Q: The target is a four helix bundle protein from Flavobacteriaceae, with this sequence: MLTSGQIAQLNLWIEDTYGSPERLIQRLNELIYMLHYLEEEVFTQHEIQGAVETLKGLGRVLNWCGTEL

The starting antibody Fv, numbered sequentially along each chain, is: VH: EVKLVESGGGLVAPGGSLKLSCAASGFTLSNSIMSWVRQTPEKRLEWVAYIIVSVNLTYYPDTVKGRFTISRDNAKNTLYLQMSSLKSEDTAIYYCIRPTGSSRYWGQGTTLTVSS VL: DVLMTQTPLSLPVSLGDQASISCRSSQTLVSSFGFTFLEWYLQKPGQSPKLLIYRVSNRASGVPDRFSGSGSGTDFTLKISRVEAEDLGVYYCFQPQPYTWTFGGGTKLEIK

Folding the sequences together gives this model.
Amino acid sequence: MLTSGQIAQLNLWIEDTYGSPERLIQRLNELIYMLHYLEEEVFTQHEIQGAVETLKGLGRVLNWCGTEL
Amino acid sequence: EVKLVESGGGLVAPGGSLKLSCAASGFTLSNSIMSWVRQTPEKRLEWVAYIIVSVNLTYYPDTVKGRFTISRDNAKNTLYLQMSSLKSEDTAIYYCIRPTGSSRYWGQGTTLTVSS
Amino acid sequence: DVLMTQTPLSLPVSLGDQASISCRSSQTLVSSFGFTFLEWYLQKPGQSPKLLIYRVSNRASGVPDRFSGSGSGTDFTLKISRVEAEDLGVYYCFQPQPYTWTFGGGTKLEIK
């Protein structure tokens, strides 16, 4: 479970580095694009799949709005 | 081996609609970037859509935005291009492509002709 | 949008000549990850385009070493050191950066 201190540090990092959660999501999707672009030059599709699922999972959490559900 | 087979091309009047299909084999479409690229009668290549399938994000050039929709059925390993409000300028050979990874695969193309 | 300008539009050559094709982009093709998104394709008559070069200078599998790509930023060149008959066709540069993709207008390599 994330502590309140960890949450505060995540918010500062997101604001300072990206400006917003939406910009971080955009960057995560650009990473996914890059992984697919480089696929099979160095790593197989299976070797990249774990990284893609982790980035996708983080992107879903950042885009989640529990109050709207 | 990777294989892409397009279908659904034909002759359509201006303002009409058509849906193209692309059957993919030899890779998992759900873990890929997929695209449609067209070649005009003047031999110019134009990108018309791509999808990052893993995150279901789609992108279009302004020339087709709002008229074309790229989609897929992961269970059938099939890519689609739904086209509407067709114009004579949309006349082209439409290629289904896997434009990333080791080999950049292109199908053989399916022809759309938009003529009055 | 990123504009891709190829020159020349037509390049007549004799077999065995060196050929050089230029591609210029209106914006840098260097990604924020340090990769440069520039590819070259050859379309022979009656065929789909086939990849020759990716990330500026890397030859695709099965592409002879007489093909070489170079350049940086916005200026890119494809060279063919000794043109053979199988090299004839239309060459396209292509930038596949995220969001918007652009092809060059094509360069027809033909026998003079």

A: All structures and outcomes here come from comparing computed models, not from measurements.

Q: What happens with heavy S54G and V55I in CDR-H2, plus G101K and S102N in CDR-H3?

A: This variant is predicted to be damaging. Heavy Gly101 and Ser102 form backbone hydrogen bonds with target His36, Tyr37 and Glu39, which their replacements lose. Heavy Gly54 gives up serine's bond to target His36, and heavy Arg98 loses its salt bridge to target Glu39. Heavy Ile55 reaches target Ile32, apparently too little compensation.

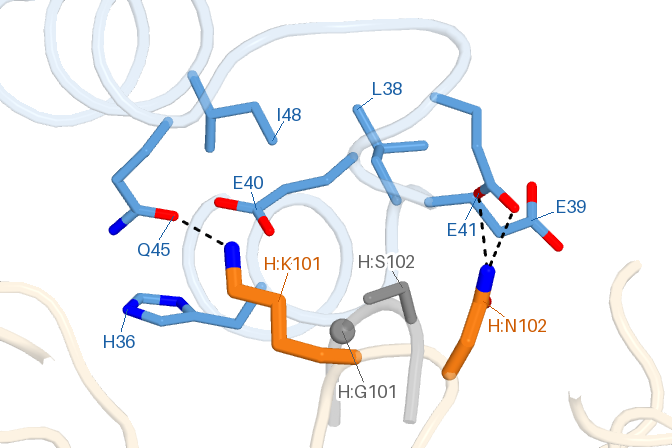
Heavy G101K and S102N near target His36, Leu38 and Glu39, with old side chains gray, new ones orange and target residues blue. These views use one predicted model apiece and draw its polar contacts as dashes; the text follows the consensus of the predictions, so the two can differ.

Q: What about heavy I33N, Y50L, S54D and S102V, spread across the heavy CDRs?

A: Together they are predicted to be damaging. Heavy Ile33 and Tyr50 rest against target Tyr33, which their replacements only graze. Heavy Asp54 gains a salt bridge to target Lys56 but sits near the negative Glu53, and heavy Val102 loses the backbone bond to target Glu39.

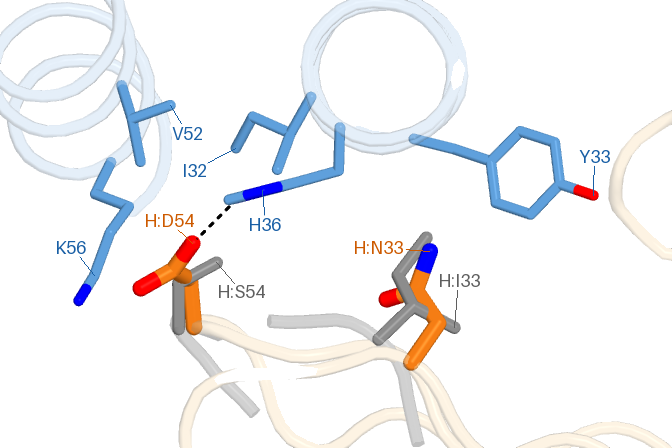
Heavy S54D and I33N with target Tyr33, His36, Val52 and Lys56.

Q: How do heavy S32D in CDR-H1 and P99I in CDR-H3 fare?

A: The pair is predicted to be damaging. Heavy Ser32 only brushes target His36 and Gln45, and heavy Pro99 has no consistent contact. The variant cannot be placed reliably on the target, so contacts do not explain the result.

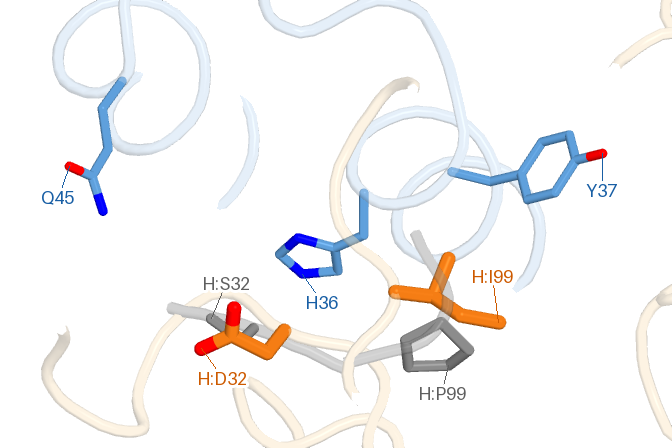
Heavy S32D and P99I with target His36, Tyr37 and Gln45.

Q: And heavy S32L with I33K, both in CDR-H1?

A: These are predicted to be severely damaging, and no dependable binding arrangement emerges. Heavy Ile33 normally lies against target Tyr33 and His36. Burying a charge there may be costly, though the larger side chain at heavy position 32 could also contribute.

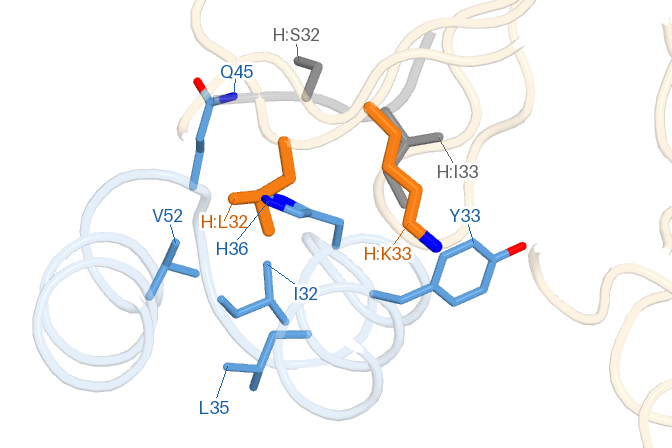
Heavy I33K and S32L, laid onto the earlier design's pose, near target Tyr33, His36 and Gln45.

Q: What does light P98M in CDR-L3 do alone?

A: It is predicted to be tolerated, with essentially no difference. Methionine keeps proline's contact with target Tyr33 and adds Asn29 and Glu30, but neighbouring light Tyr99 loses its packing against target Gln26 and Glu30. These effects may cancel. The start remains the best design so far.

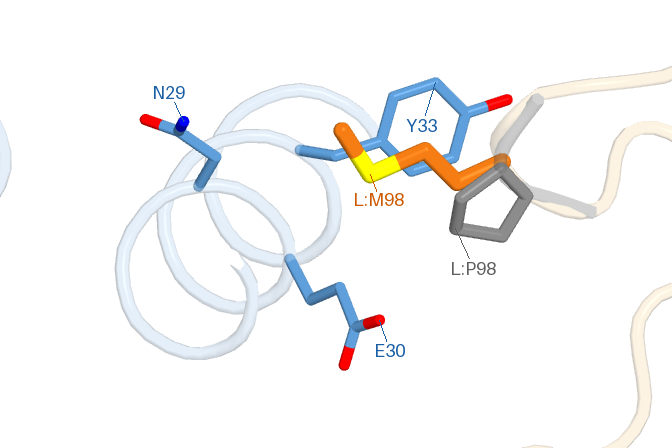
Light P98M with target Asn29, Glu30 and Tyr33.

Q: What follows from heavy N31V, G101Y and S102E with light Y99R?

A: The prediction is severely damaging, with no reliable placement. In the start, heavy Asn31, Gly101 and Ser102 make backbone hydrogen bonds around target His36 to Gln45, while light Tyr99 bonds to target Gln26 and Glu30. Disturbing either patch could be responsible.

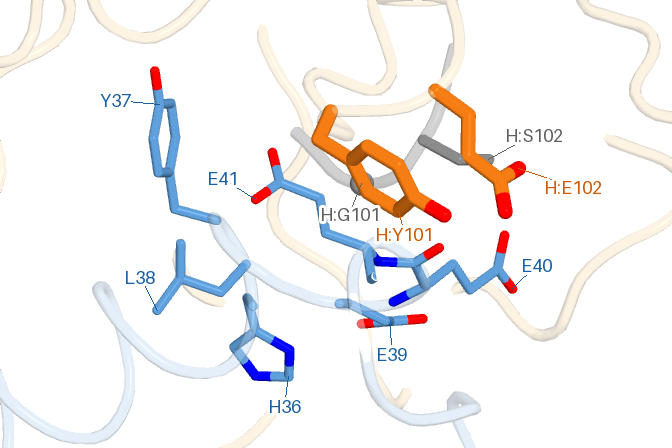
Heavy G101Y and S102E, laid onto the earlier design's pose, beside target His36 through Glu41.

Q: How about heavy N31L and V55L with light P96N and P98M?

A: This combination is predicted to be advantageous and becomes the best design so far. In CDR-H1, heavy Leu31 loses a bond to target Gln45 but lies against both Gln45 and Gln49. Heavy Leu55 extends its contacts from target Lys56 to Asn29 and Ile32.

In CDR-L3, light Asn96 hydrogen-bonds to target Tyr37, as heavy Arg104 and light Glu39 stop doing so. Light Met98 again reaches target Asn29 and Glu30. Broader packing plausibly helps, but no single change can take the credit.

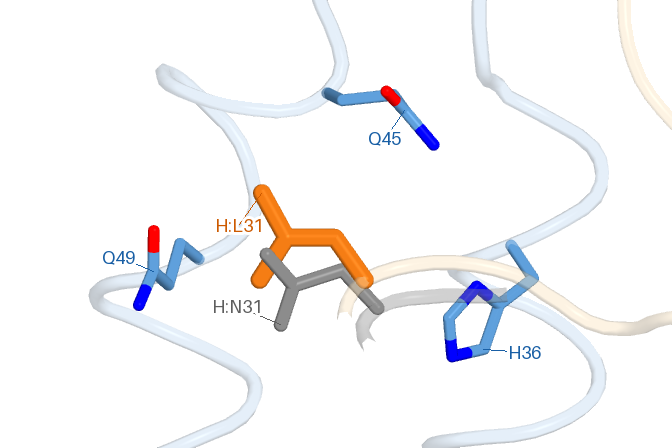
Heavy N31L with target His36, Gln45 and Gln49.

Q: From that design, what about heavy I52Y and L55W with light M98N and W101M?

A: They are predicted to be severely damaging, leaving the complex poorly defined. Light Trp101 and Met98 both contact target Tyr33 beforehand, and methionine cannot donate tryptophan's hydrogen bond. The larger rings in CDR-H2 might also crowd the target helix.

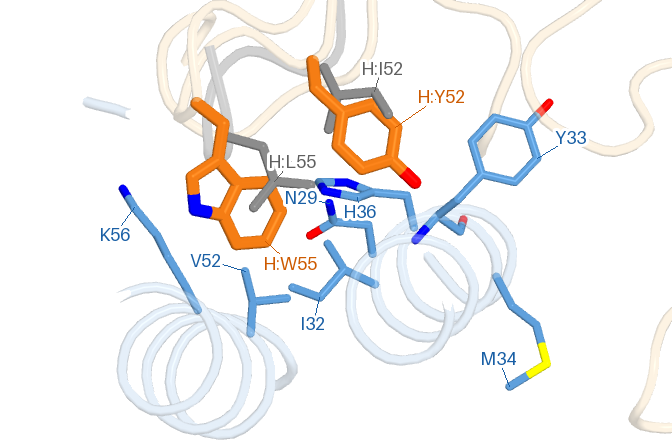
Heavy L55W and I52Y, laid onto the earlier design's pose, near target Ile32, Tyr33 and Lys56.

Q: What is the effect of heavy Y50M, L55Y and Y105T with light M98I?

A: The predicted effect is damaging. Heavy Tyr55 loses leucine's contact with target Asn29, and in CDR-H3 the shorter heavy Thr105 loses tyrosine's hydrogen bond and packing with target Glu40. Heavy Met50 and light Ile98 keep their predecessors' partners, so the other changes seem likelier causes.

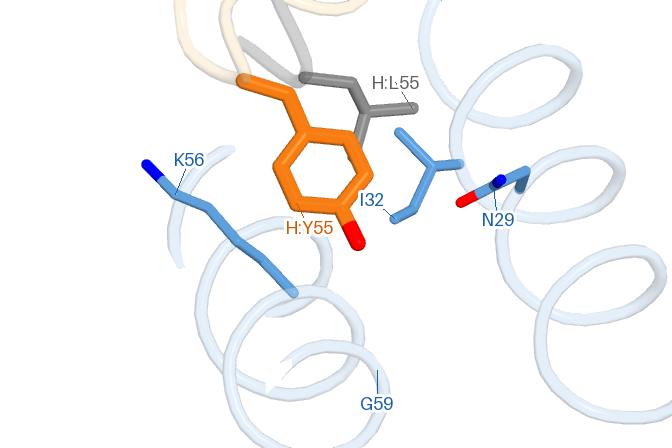
Heavy L55Y with target Asn29, Ile32 and Lys56.

Q: And heavy S54E by itself, in CDR-H2?

A: Here it is predicted to be damaging. Glutamate keeps the backbone bond to target Lys56 and adds a hydrogen bond to Gln49, but brings its negative charge near target Glu53. Heavy Ser102 and Tyr105 also lose packing with target Glu40. Repulsion and these losses may outweigh the new bond.

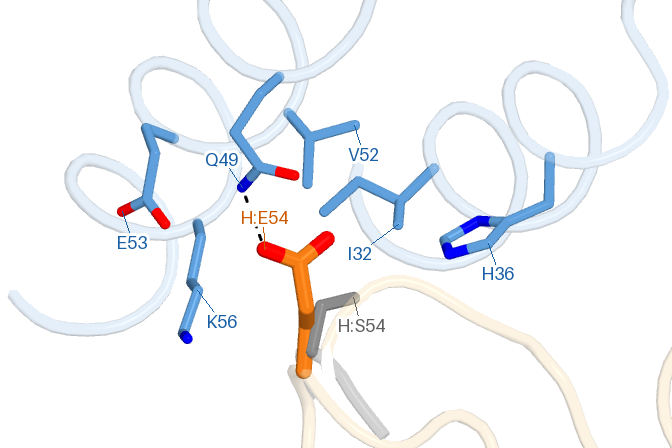
Heavy S54E with target Gln49, Glu53 and Lys56.

Q: How does CDR-H1 respond to heavy L31Y and I33T?

A: This pair is predicted to be severely damaging. Heavy Tyr31 still meets target Gln45 and Gln49 but loses the backbone bond to His36. Heavy Thr33 loses target Tyr33 and scarcely reaches His36, suggesting that a smaller, more polar side chain covers these rings poorly. CDR-H3 also loses bonds to target Glu39 and Glu40.

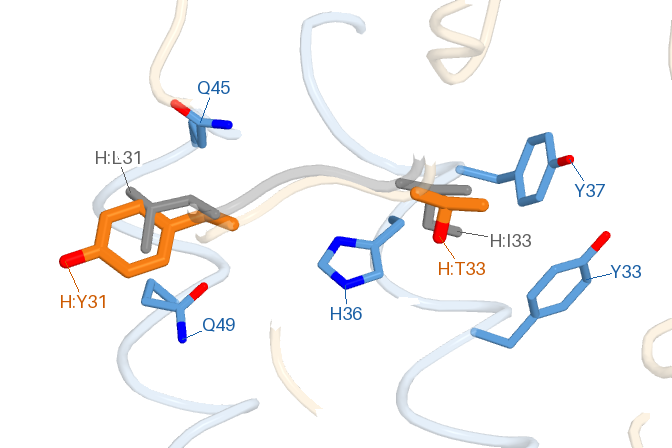
Heavy L31Y and I33T with target Tyr33, His36, Gln45 and Gln49.

Q: What about heavy L31V, S54Y and L55S with light Y99R?

A: A severely damaging effect is predicted, with no trustworthy geometry for the complex. Shortening the heavy leucines could remove packing against the target helices, and arginine may not reproduce light Tyr99's bonds to target Gln26 and Glu30. The individual effects cannot be separated.

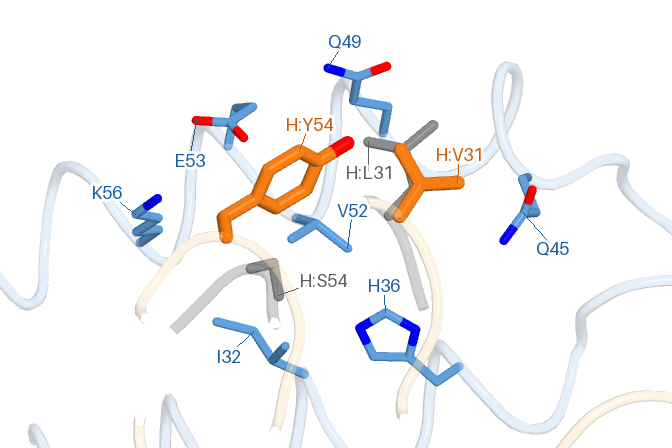
Heavy L31V and S54Y, laid onto the earlier design's pose, near target His36, Gln49 and Lys56.

Q: What comes of heavy L55F with light S32Q in CDR-L1?

A: The variant is predicted to be damaging. Like tyrosine, heavy Phe55 contacts target Ile32 and Lys56 but misses Asn29, so a ring may fit less well than leucine. Light Gln32 exchanges serine's hydrogen bond to target Glu30 for one to Arg27.

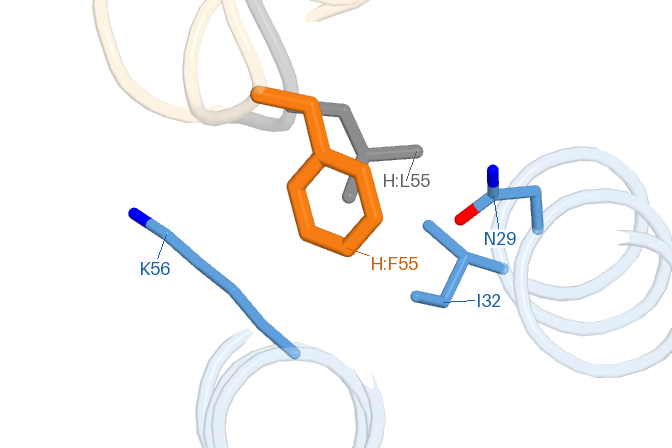
Heavy L55F with target Asn29, Ile32 and Lys56.

Q: And heavy P99L alone, in CDR-H3?

A: That change is predicted to be advantageous and is carried forward. Proline hardly reaches target Tyr37, whereas leucine settles against it. Heavy Ile33 now meets that tyrosine too, and heavy Leu31 gains packing with target His36 and Ile48, although CDR-H1 loses hydrogen bonds.

Better nonpolar contact is the likely benefit. The earlier isoleucine here branches differently and comes with heavy S32D, either of which might explain the contrast.

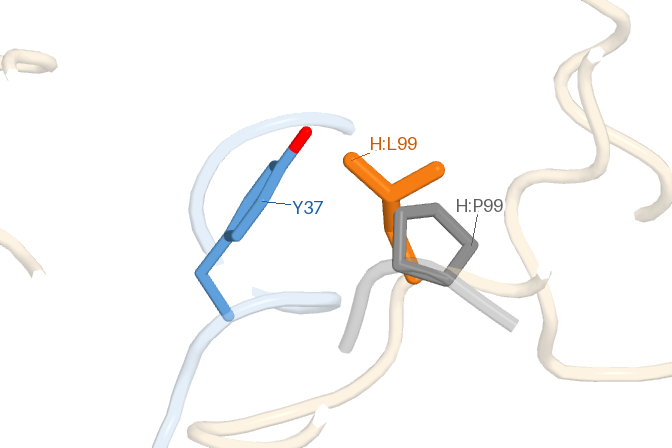
Heavy P99L with target Tyr37.

Q: What happens with heavy S54E and T100R together?

A: They are predicted to be advantageous, and both enter the best design so far. In CDR-H3, heavy Thr100 makes only glancing contact, while Arg100 forms a salt bridge with target Glu40 and bonds to the backbone of target Leu38. A long, positive side chain plausibly suits this acidic loop.

Heavy Glu54 trades serine's bond to target His36 for one to Gln49. It is again near target Glu53, but now also contacts Val52 and forms a salt bridge with Lys56. Arginine may supply the gain, or glutamate may fit better in this altered setting.

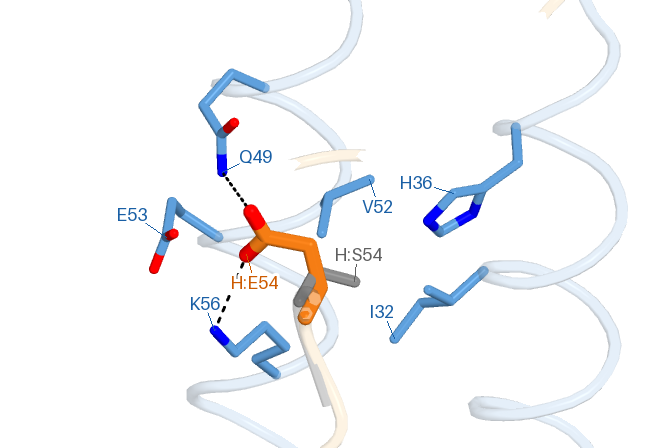
Heavy S54E with target Gln49, Val52, Glu53 and Lys56.

Q: How does heavy R104Y in CDR-H3 fare?

A: It is predicted to be severely damaging. Heavy Arg104 lies against target Tyr37, while its replacement finds no lasting contact. Light Arg55 also loses its bond to the backbone of target Tyr37, and light Phe35 loses target Leu38. Heavy Arg104 may therefore help organize this patch, and a new salt bridge from heavy Arg98 to target Glu40 does not compensate.

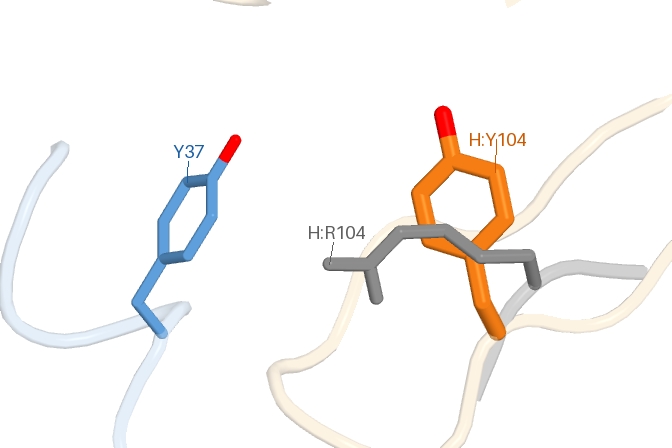
Heavy R104Y with target Tyr37.

Q: What about heavy L31N, restoring the starting residue?

A: The reversal is predicted to be severely damaging. Heavy Leu31 nestles among target His36, Gln45, Ile48 and Val52, whereas asparagine retains only Gln45. This isolates leucine's value in the present design, probably as cover for a partly hydrophobic surface.

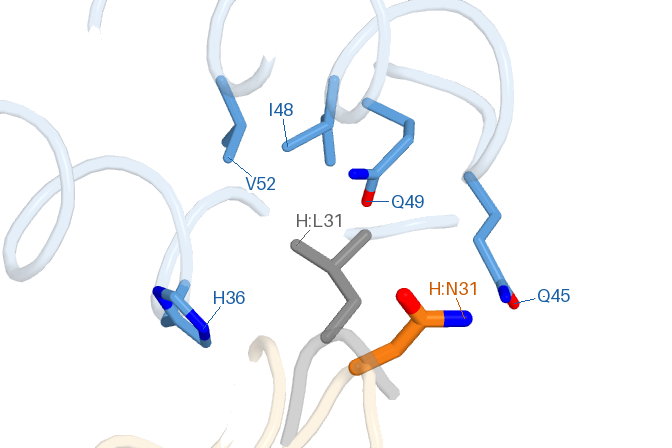
Heavy L31N with target His36, Gln45, Ile48 and Val52.

Q: Which design is best overall?

A: It carries heavy N31L, S54E, V55L, P99L and T100R with light P96N and P98M. It is predicted to be far better than the start, with a confidently modelled interface. Its sequence is: VH: EVKLVESGGGLVAPGGSLKLSCAASGFTLSLSIMSWVRQTPEKRLEWVAYIIVELNLTYYPDTVKGRFTISRDNAKNTLYLQMSSLKSEDTAIYYCIRLRGSSRYWGQGTTLTVSS VL: DVLMTQTPLSLPVSLGDQASISCRSSQTLVSSFGFTFLEWYLQKPGQSPKLLIYRVSNRASGVPDRFSGSGSGTDFTLKISRVEAEDLGVYYCFQNQMYTWTFGGGTKLEIK

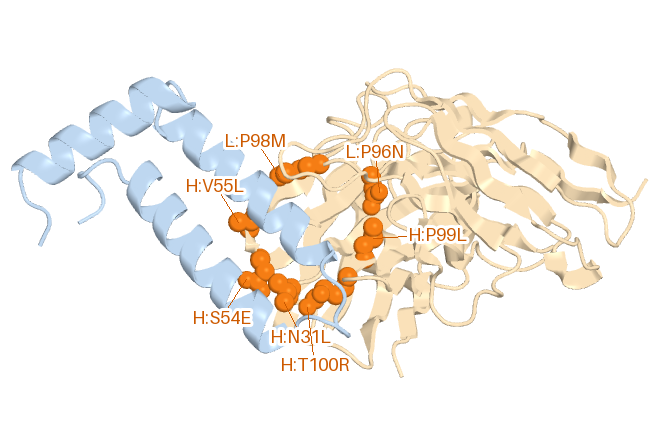
The whole final complex, with the target pale blue, the binder pale orange and side chains that differ from the start as orange spheres.

Q: What does this target want from a binder?

A: The predictions favor nonpolar cover around target Tyr33, His36 and Tyr37. Single changes most clearly support leucine at heavy positions 31 and 99, along with heavy Arg104. Heavy Ile33 and Tyr50 and light Phe37 add packing, while light Asn96 and Trp101 hydrogen-bond to the target tyrosines. Nearby, light Phe33 and Phe35 cover target Met34, and light Tyr99 bonds to target Gln26 and Glu30.

With support only from combined changes, they also favor leucine at heavy position 55, glycine at heavy 101 for close backbone approach, and arginine at heavy 100 facing target Glu40. Heavy Glu54 depends on its setting, lying near both target Lys56 and Glu53.

They favor avoiding asparagine at heavy 31 and tyrosine at heavy 104. Less certainly, they weigh against polar or charged residues at heavy 33, rings at heavy 55, bulk at heavy 101 and arginine at light 99.